A nanobody against U24-ctenitoxin-Pn1a

The target is U24-ctenitoxin-Pn1a: MVPNCDANGDYMPMQCYQGSNMCSCYDKSGNPITQPSTTLKSCKCLVERHEVESRNLIGSYIPQCEEDGTYQKSQCVGSIGVCFCVNPMTGEKKGDVTRGGVNC

The starting nanobody, numbered sequentially rather than by an antibody scheme: DVQLQASGGGSVQAGGSLRLSCVASQNIDKNALMGWYRQVPGSQRERVALIVSVVTEYAGSVEGRFTISRDNAKNSIYLQMNNLKPEDSAVYYCRADLTQVYWGQGTQVTVSS

Modelled complex:
Amino acid sequence: MVPNCDANGDYMPMQCYQGSNMCSCYDKSGNPITQPSTTLKSCKCLVERHEVESRNLIGSYIPQCEEDGTYQKSQCVGSIGVCFCVNPMTGEKKGDVTRGGVNC
Amino acid sequence: DVQLQASGGGSVQAGGSLRLSCVASQNIDKNALMGWYRQVPGSQRERVALIVSVVTEYAGSVEGRFTISRDNAKNSIYLQMNNLKPEDSAVYYCRADLTQVYWGQGTQVTVSS
Repeated sequence: MVPNCDANGDYMPMQCYQGSNMCSCYDKSGNPITQPSTTLKSCKCLVERHEVESRNLIGSYIPQCEEDGTYQKSQCVGSIGVCFCVNPMTGEKKGDVTRGGVNC
Repeated sequence: DVQLQASGGGSVQAGGSLRLSCVASQNIDKNALMGWYRQVPGSQRERVALIVSVVTEYAGSVEGRFTISRDNAKNSIYLQMNNLKPEDSAVYYCRADLTQVYWGQGTQVTVSS
């Protein structure tokens, strides 16, 4: 795997074998945070989740991700008991929060 | 090791507005749960407003009148309190749930009839 980096020298989050659908998600320092996969569409959710989980915060929002690295359409914050819909590619909130579950 | 400094309290007549500020001594992750609580003498602290990421949540008694917000560049959260009522009089505390719970010192809000 030949690493791709941004203009600052940080690892791009998705790194792929040349000429292949086999990719992994990486942190900015080049540490892999997922196993190699052929189904990966994005790393945005997985990288955010990894960063938040590493901080061991009480009651924090931890993004819920699909196996392909996109955001699940519905997100929940268990500590306060609310859910909301998001854009699966960006994680941006769509609409209002609701108590309990939400259908997106 | 995290200090929270609450300010902006004061005395105001019913129907008035106040804005509370809570400044943290270091950067707080935007995904961390923060909030405002209030307490009158002889009662337990009650939740007023919570913020976590882009999500806010309010006690029913203040919904529509109070707005919590966060400015990550200033390590701060705010509580805009509009249409204040005498029953809103209390000491207001900010709280941050990090690896442990941190409380700020209180700031007094007094609303007169």

All structures and binding outcomes here were computed, and none was measured in an experiment.

The first trial put proline in place of the binder's Leu98, a CDR3 residue that packed against target Leu57 and shared a backbone hydrogen bond with target Ile58. Predicted affinity decreased. No reliable pose emerged, perhaps because proline restricts the backbone and lacks an amide hydrogen to donate.

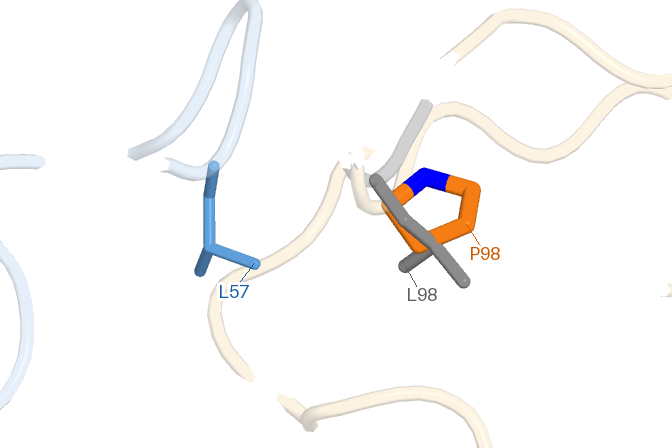
Proline in place of Leu98 by target Leu57, with the old side chain gray, the new one orange and target residues blue. Throughout, dashed lines are the polar contacts of just the one model drawn; only those that persist from model to model count as bonds in the text.

Trial 2 placed arginine at Ala32 and tyrosine at Leu33 in CDR1. The alanine had grazed target Leu57 and Ser60, and the leucine Ile58, Gly59, Ser79 and Ile80. The result was a large predicted loss. The binding mode became uncertain, possibly from crowding by one or both larger side chains.

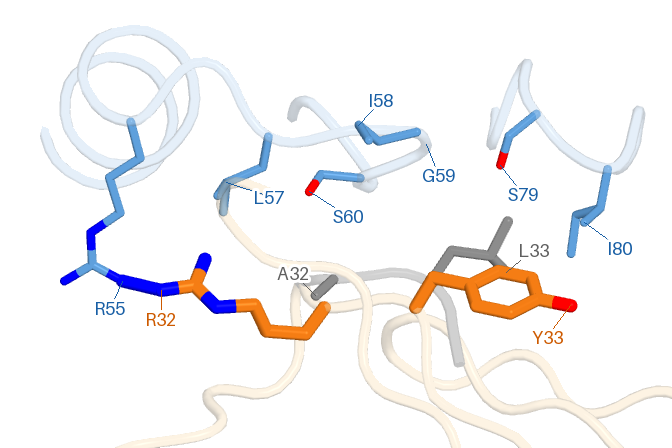
Arginine at 32 and tyrosine at 33, near target Leu57 to Ser60 and Ile80.

Valine replaced Leu98 in trial 3, and isoleucine replaced Thr99, which skimmed the target loop from Arg55 to Ile58. The pair was predicted to be harmful. Valine kept the backbone bond but no longer packed on Leu57, probably for lack of reach, and binder Asn31 lost its hydrogen bond to target Glu48.

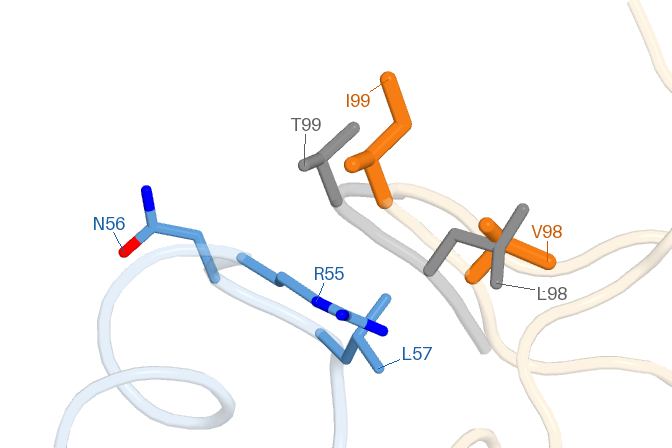
Valine at 98 and isoleucine at 99, with target Arg55, Asn56 and Leu57.

Trial 4 tried arginine in place of the binder's Val52, which lay in CDR2 against target Ser60, Tyr61 and Val77. Predicted affinity fell sharply. The complex could not be modelled with confidence; a long, charged side chain presumably suited this largely nonpolar patch poorly.

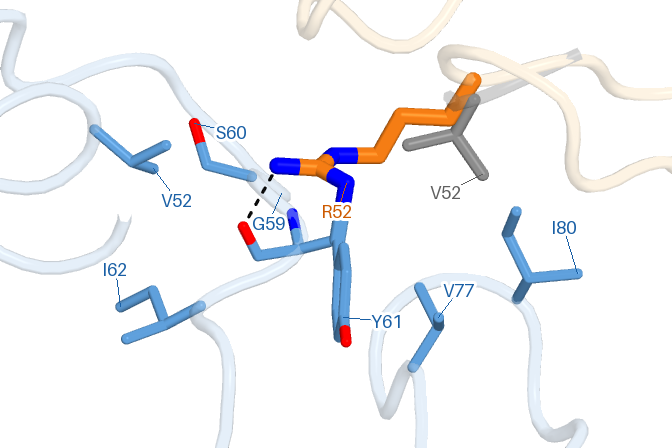
Arginine in place of binder Val52, near target Ser60, Tyr61, Val77 and Ile80.

In trial 5, phenylalanine alone replaced the lightly engaged Thr99. This design was inferior by the score. The ring only brushed target Asn56, Leu57 and Ile58, apparently adding greasy surface with nowhere to bury it.

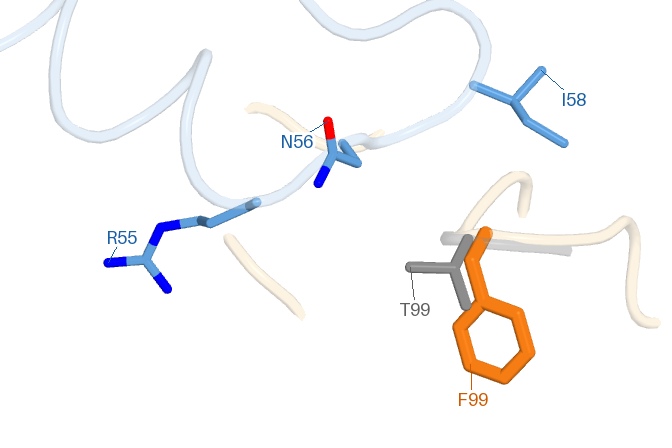
Phenylalanine in place of Thr99, with target Arg55, Asn56 and Ile58.

Trial 6 put proline in place of Asp29, a CDR1 residue that rested on target Arg55 and Leu57 and formed a salt bridge with the arginine. The swap brought a predicted gain and entered the best design so far. Proline kept the packing without the salt bridge, and binder Asn31 gained a hydrogen bond to the backbone of target Tyr61. An uncharged residue beside Leu57 may have let the loop settle better.

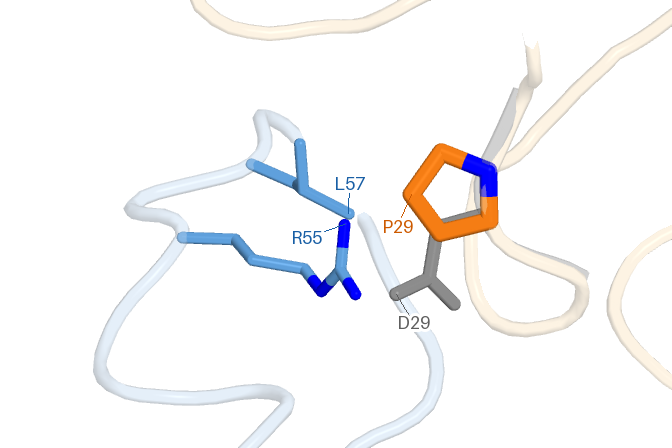
Proline in place of Asp29, beside target Arg55 and Leu57.

Trial 7 exchanged that proline for valine and Asn31 for serine. The asparagine had packed on target Val52 and hydrogen-bonded to Glu48 and the Tyr61 backbone. A large predicted loss followed. No dependable pose remained. Serine may have been too short to sustain that network, although the valine could share the blame.

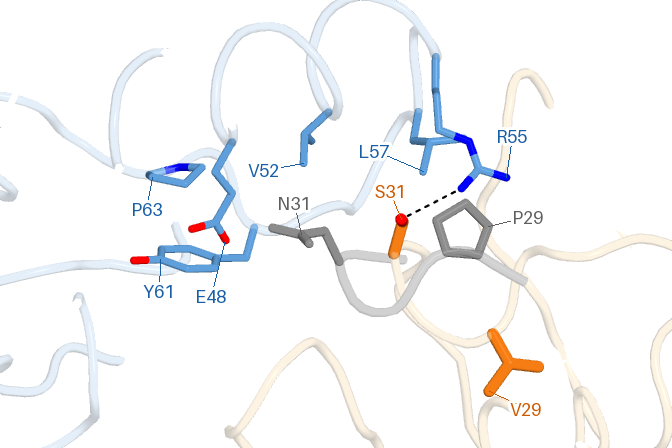
Valine at 29 and serine at 31, near target Glu48, Val52, Arg55, Leu57 and Tyr61.

Asparagine stood in for Ala32 in trial 8, where contact with target Leu57 and Ser60 had been faint. The swap was predicted to be harmless but no improvement, and alanine stayed. Asparagine packed on both residues and hydrogen-bonded to Ser60 and the Ile58 backbone. These bonds may only have repaid the cost of stripping water from its amide.

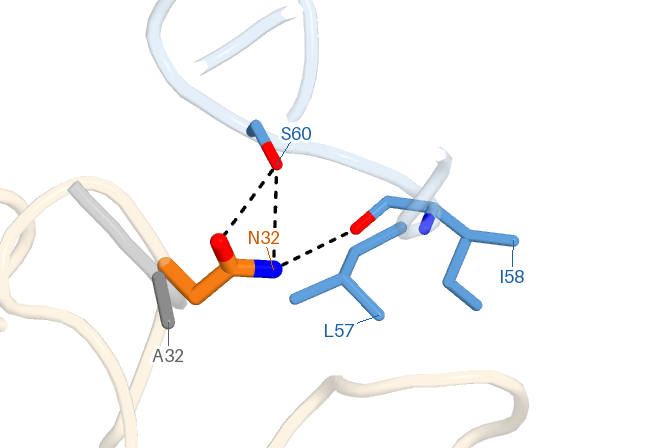
Asparagine in place of Ala32, with target Leu57, Ile58 and Ser60.

Trial 9 combined glycine in place of Val54, which leaned on target Lys93, with isoleucine in place of Leu98, the partner of target Leu57. Predicted affinity decreased. Glycine made no lasting contact, and isoleucine, like valine, kept the backbone bond without the packing. Binder Asn31 also lost its backbone pairing with target Tyr61, while binder Arg47 approached the like-charged target Arg99. Any of these could have contributed.

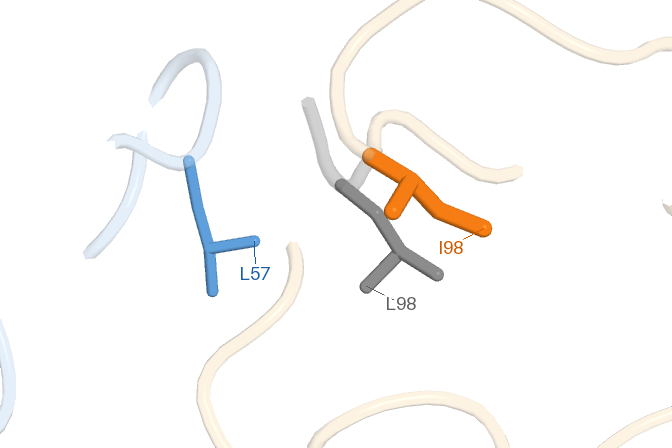
Isoleucine in place of Leu98, beside target Leu57.

In trial 10, serine replaced Pro29, over target Arg55 and Leu57, and asparagine replaced Asp97, against target Ile58. Predicted affinity was essentially unchanged, and neither swap was kept. Serine packed only on Arg55, and asparagine still met Ile58. Neither the proline ring nor the charge at 97 seemed essential.

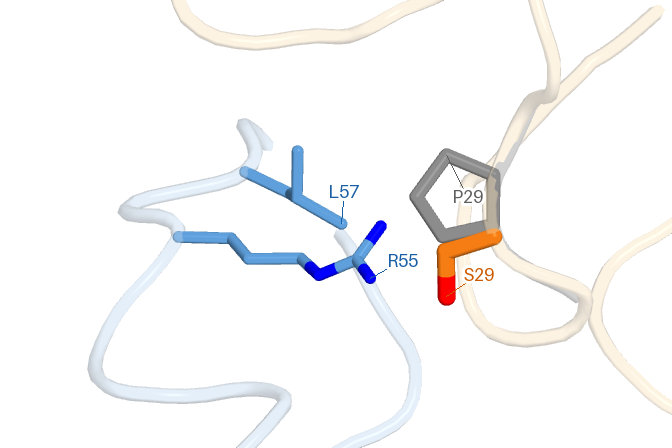
Serine in place of Pro29, with target Arg55 and Leu57.

Trial 11 introduced proline at Leu33, in glancing contact around target Gly59, and threonine at binder Val52, then seated on target Tyr61 and Val77. The design was far inferior by the score. Proline packed on Gly59 and Ser60, but threonine held no stable contact, and binder Asn31 lost its bonds to Tyr61. A hydroxyl on the nonpolar patch, a distorted CDR1, or both may have been responsible.

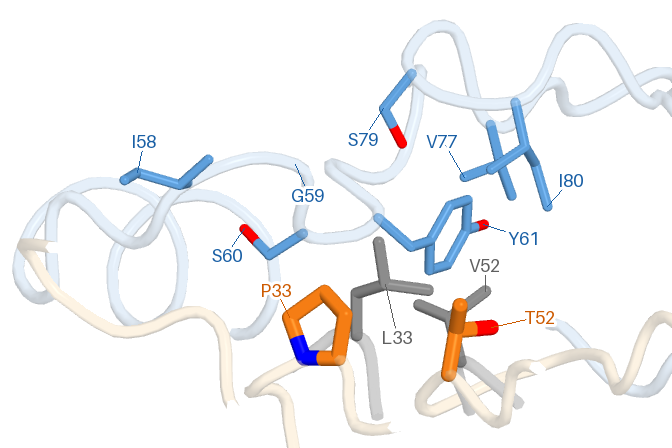
Proline at 33 and threonine at 52, near target Gly59, Ser60, Tyr61 and Val77.

Tryptophans replaced both Leu98 and Val101 in trial 12. The leucine had engaged target Leu57 and Ile58, while the valine just reached Ile58. Together they were predicted to be very harmful. The modelled pose was unreliable, suggesting too much bulk along this loop.

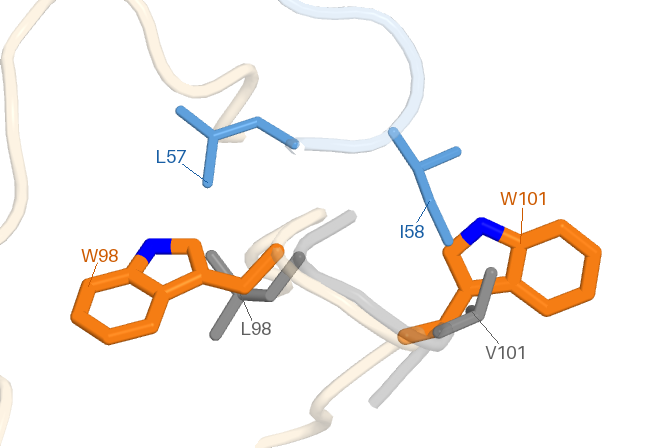
Tryptophans at 98 and 101, beside target Leu57 and Ile58.

Trial 13 put alanine in place of Leu33 and glutamate in place of Thr99, both only loosely touching the target around Ile58. Predicted affinity increased, and both joined the best design so far. Glutamate packed against target Arg55 and formed a salt bridge with it, a pairing unavailable to isoleucine or phenylalanine. Alanine made little contact, but binder residues 52 to 54 gained packing on target Ser60, Tyr61 and Phe84. Charge pairing and a closer CDR2 fit may both have helped.

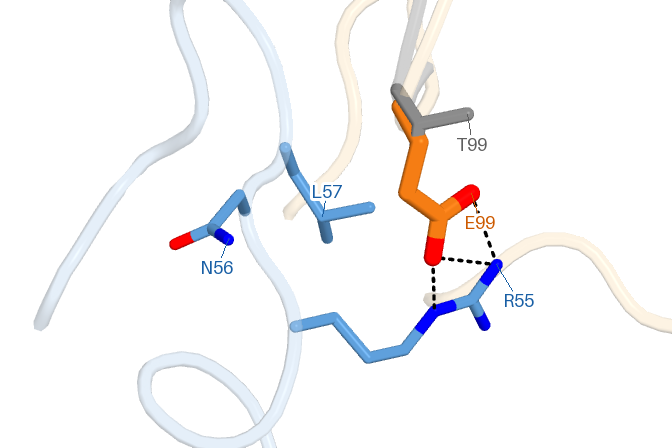
Glutamate in place of Thr99, with target Arg55, Asn56 and Leu57.

Leucine took the place of Pro29, still against target Arg55 and Leu57, in trial 14. There was no clear predicted change, so proline remained. Leucine packed on target Glu51, Val52 and Arg55, while binder Glu99 lost its salt bridge. The two effects perhaps cancelled.

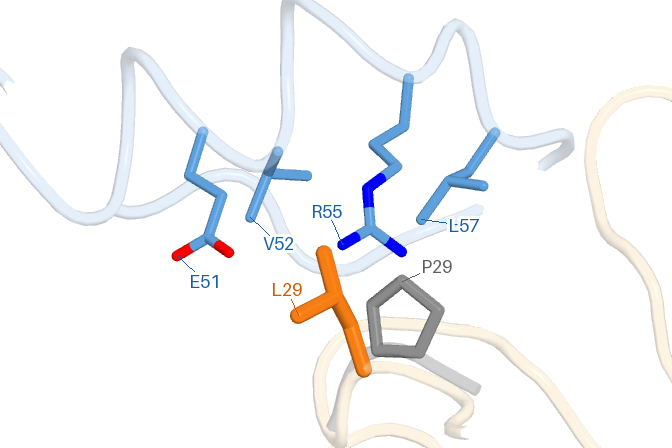
Leucine in place of Pro29, near target Glu51, Val52, Arg55 and Leu57.

Trial 15 paired lysine in place of Ala33, which grazed target Ile58 and Gly59, with threonine in place of binder Val52, on target Ser60, Tyr61 and Val77. The predicted loss was large. Both new residues made only marginal contact, and binder Asn31 lost its bonds to target Glu48 and Tyr61. The resemblance to trial 11 cast suspicion on threonine, though it was never tried alone.

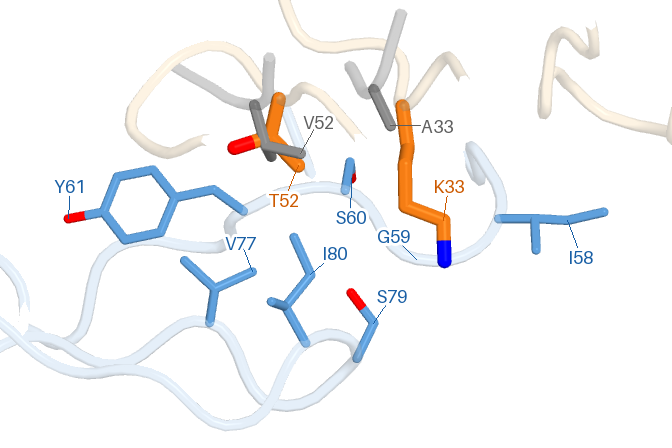
Lysine at 33 and threonine at 52, near target Ile58 to Tyr61, Val77 and Ile80.

In trial 16, isoleucine replaced that same Val52, and leucine replaced Val101, at the fringe of target Ile58. The pair was predicted to be helpful and was kept. Isoleucine retained valine's contacts and added target Ile80, while leucine packed on Ile58, which binder Asp97 no longer did. Modestly longer nonpolar side chains probably filled the space better, though their separate shares were unknown.

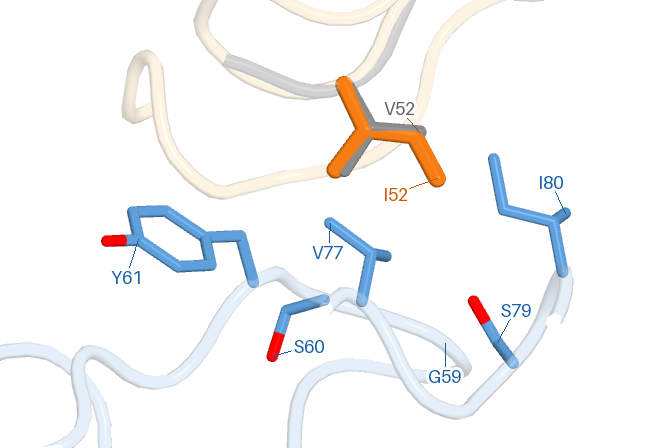
Isoleucine in place of binder Val52, with target Ser60, Tyr61, Val77 and Ile80.

The best design overall carried Pro29, Ala33, Ile52, Glu99 and Leu101. It had a confidently modelled interface and was far superior to the start by the score.

Its sequence: DVQLQASGGGSVQAGGSLRLSCVASQNIPKNAAMGWYRQVPGSQRERVALIISVVTEYAGSVEGRFTISRDNAKNSIYLQMNNLKPEDSAVYYCRADLEQLYWGQGTQVTVSS

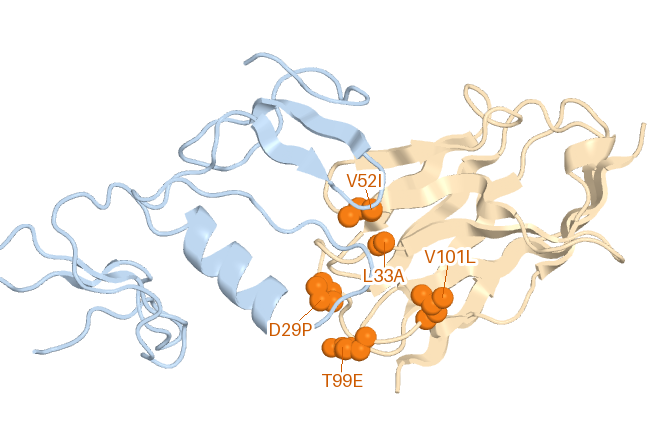
The final complex, with the target pale blue, the binder pale orange and the changed side chains as orange spheres.

The predictions favor a binder that grips the target's loop from Arg55 to Tyr61 and covers the neighboring nonpolar strands. At binder position 31 they favor asparagine, bonded to target Glu48 and Tyr61, and at 98 leucine, packed on Leu57 and backbone-bonded to Ile58. Medium aliphatic side chains suit binder 52, against Tyr61, Val77 and Ile80, and 101, against Ile58. Valines at binder 54 and 55 cover target Phe84, and glutamates at 57 and 99 pair with target Arg99 and Arg55, respectively. Position 29 accepts several uncharged residues, while 32 and 33 appear best kept small.

The predictions disfavor polar or charged residues at binder 52, proline at 98 and phenylalanine at 99. On the weaker evidence of paired swaps, they also argue against bulk at 32 and 33, serine at 31, glycine at 54, beta-branching at 98 and tryptophans along CDR3.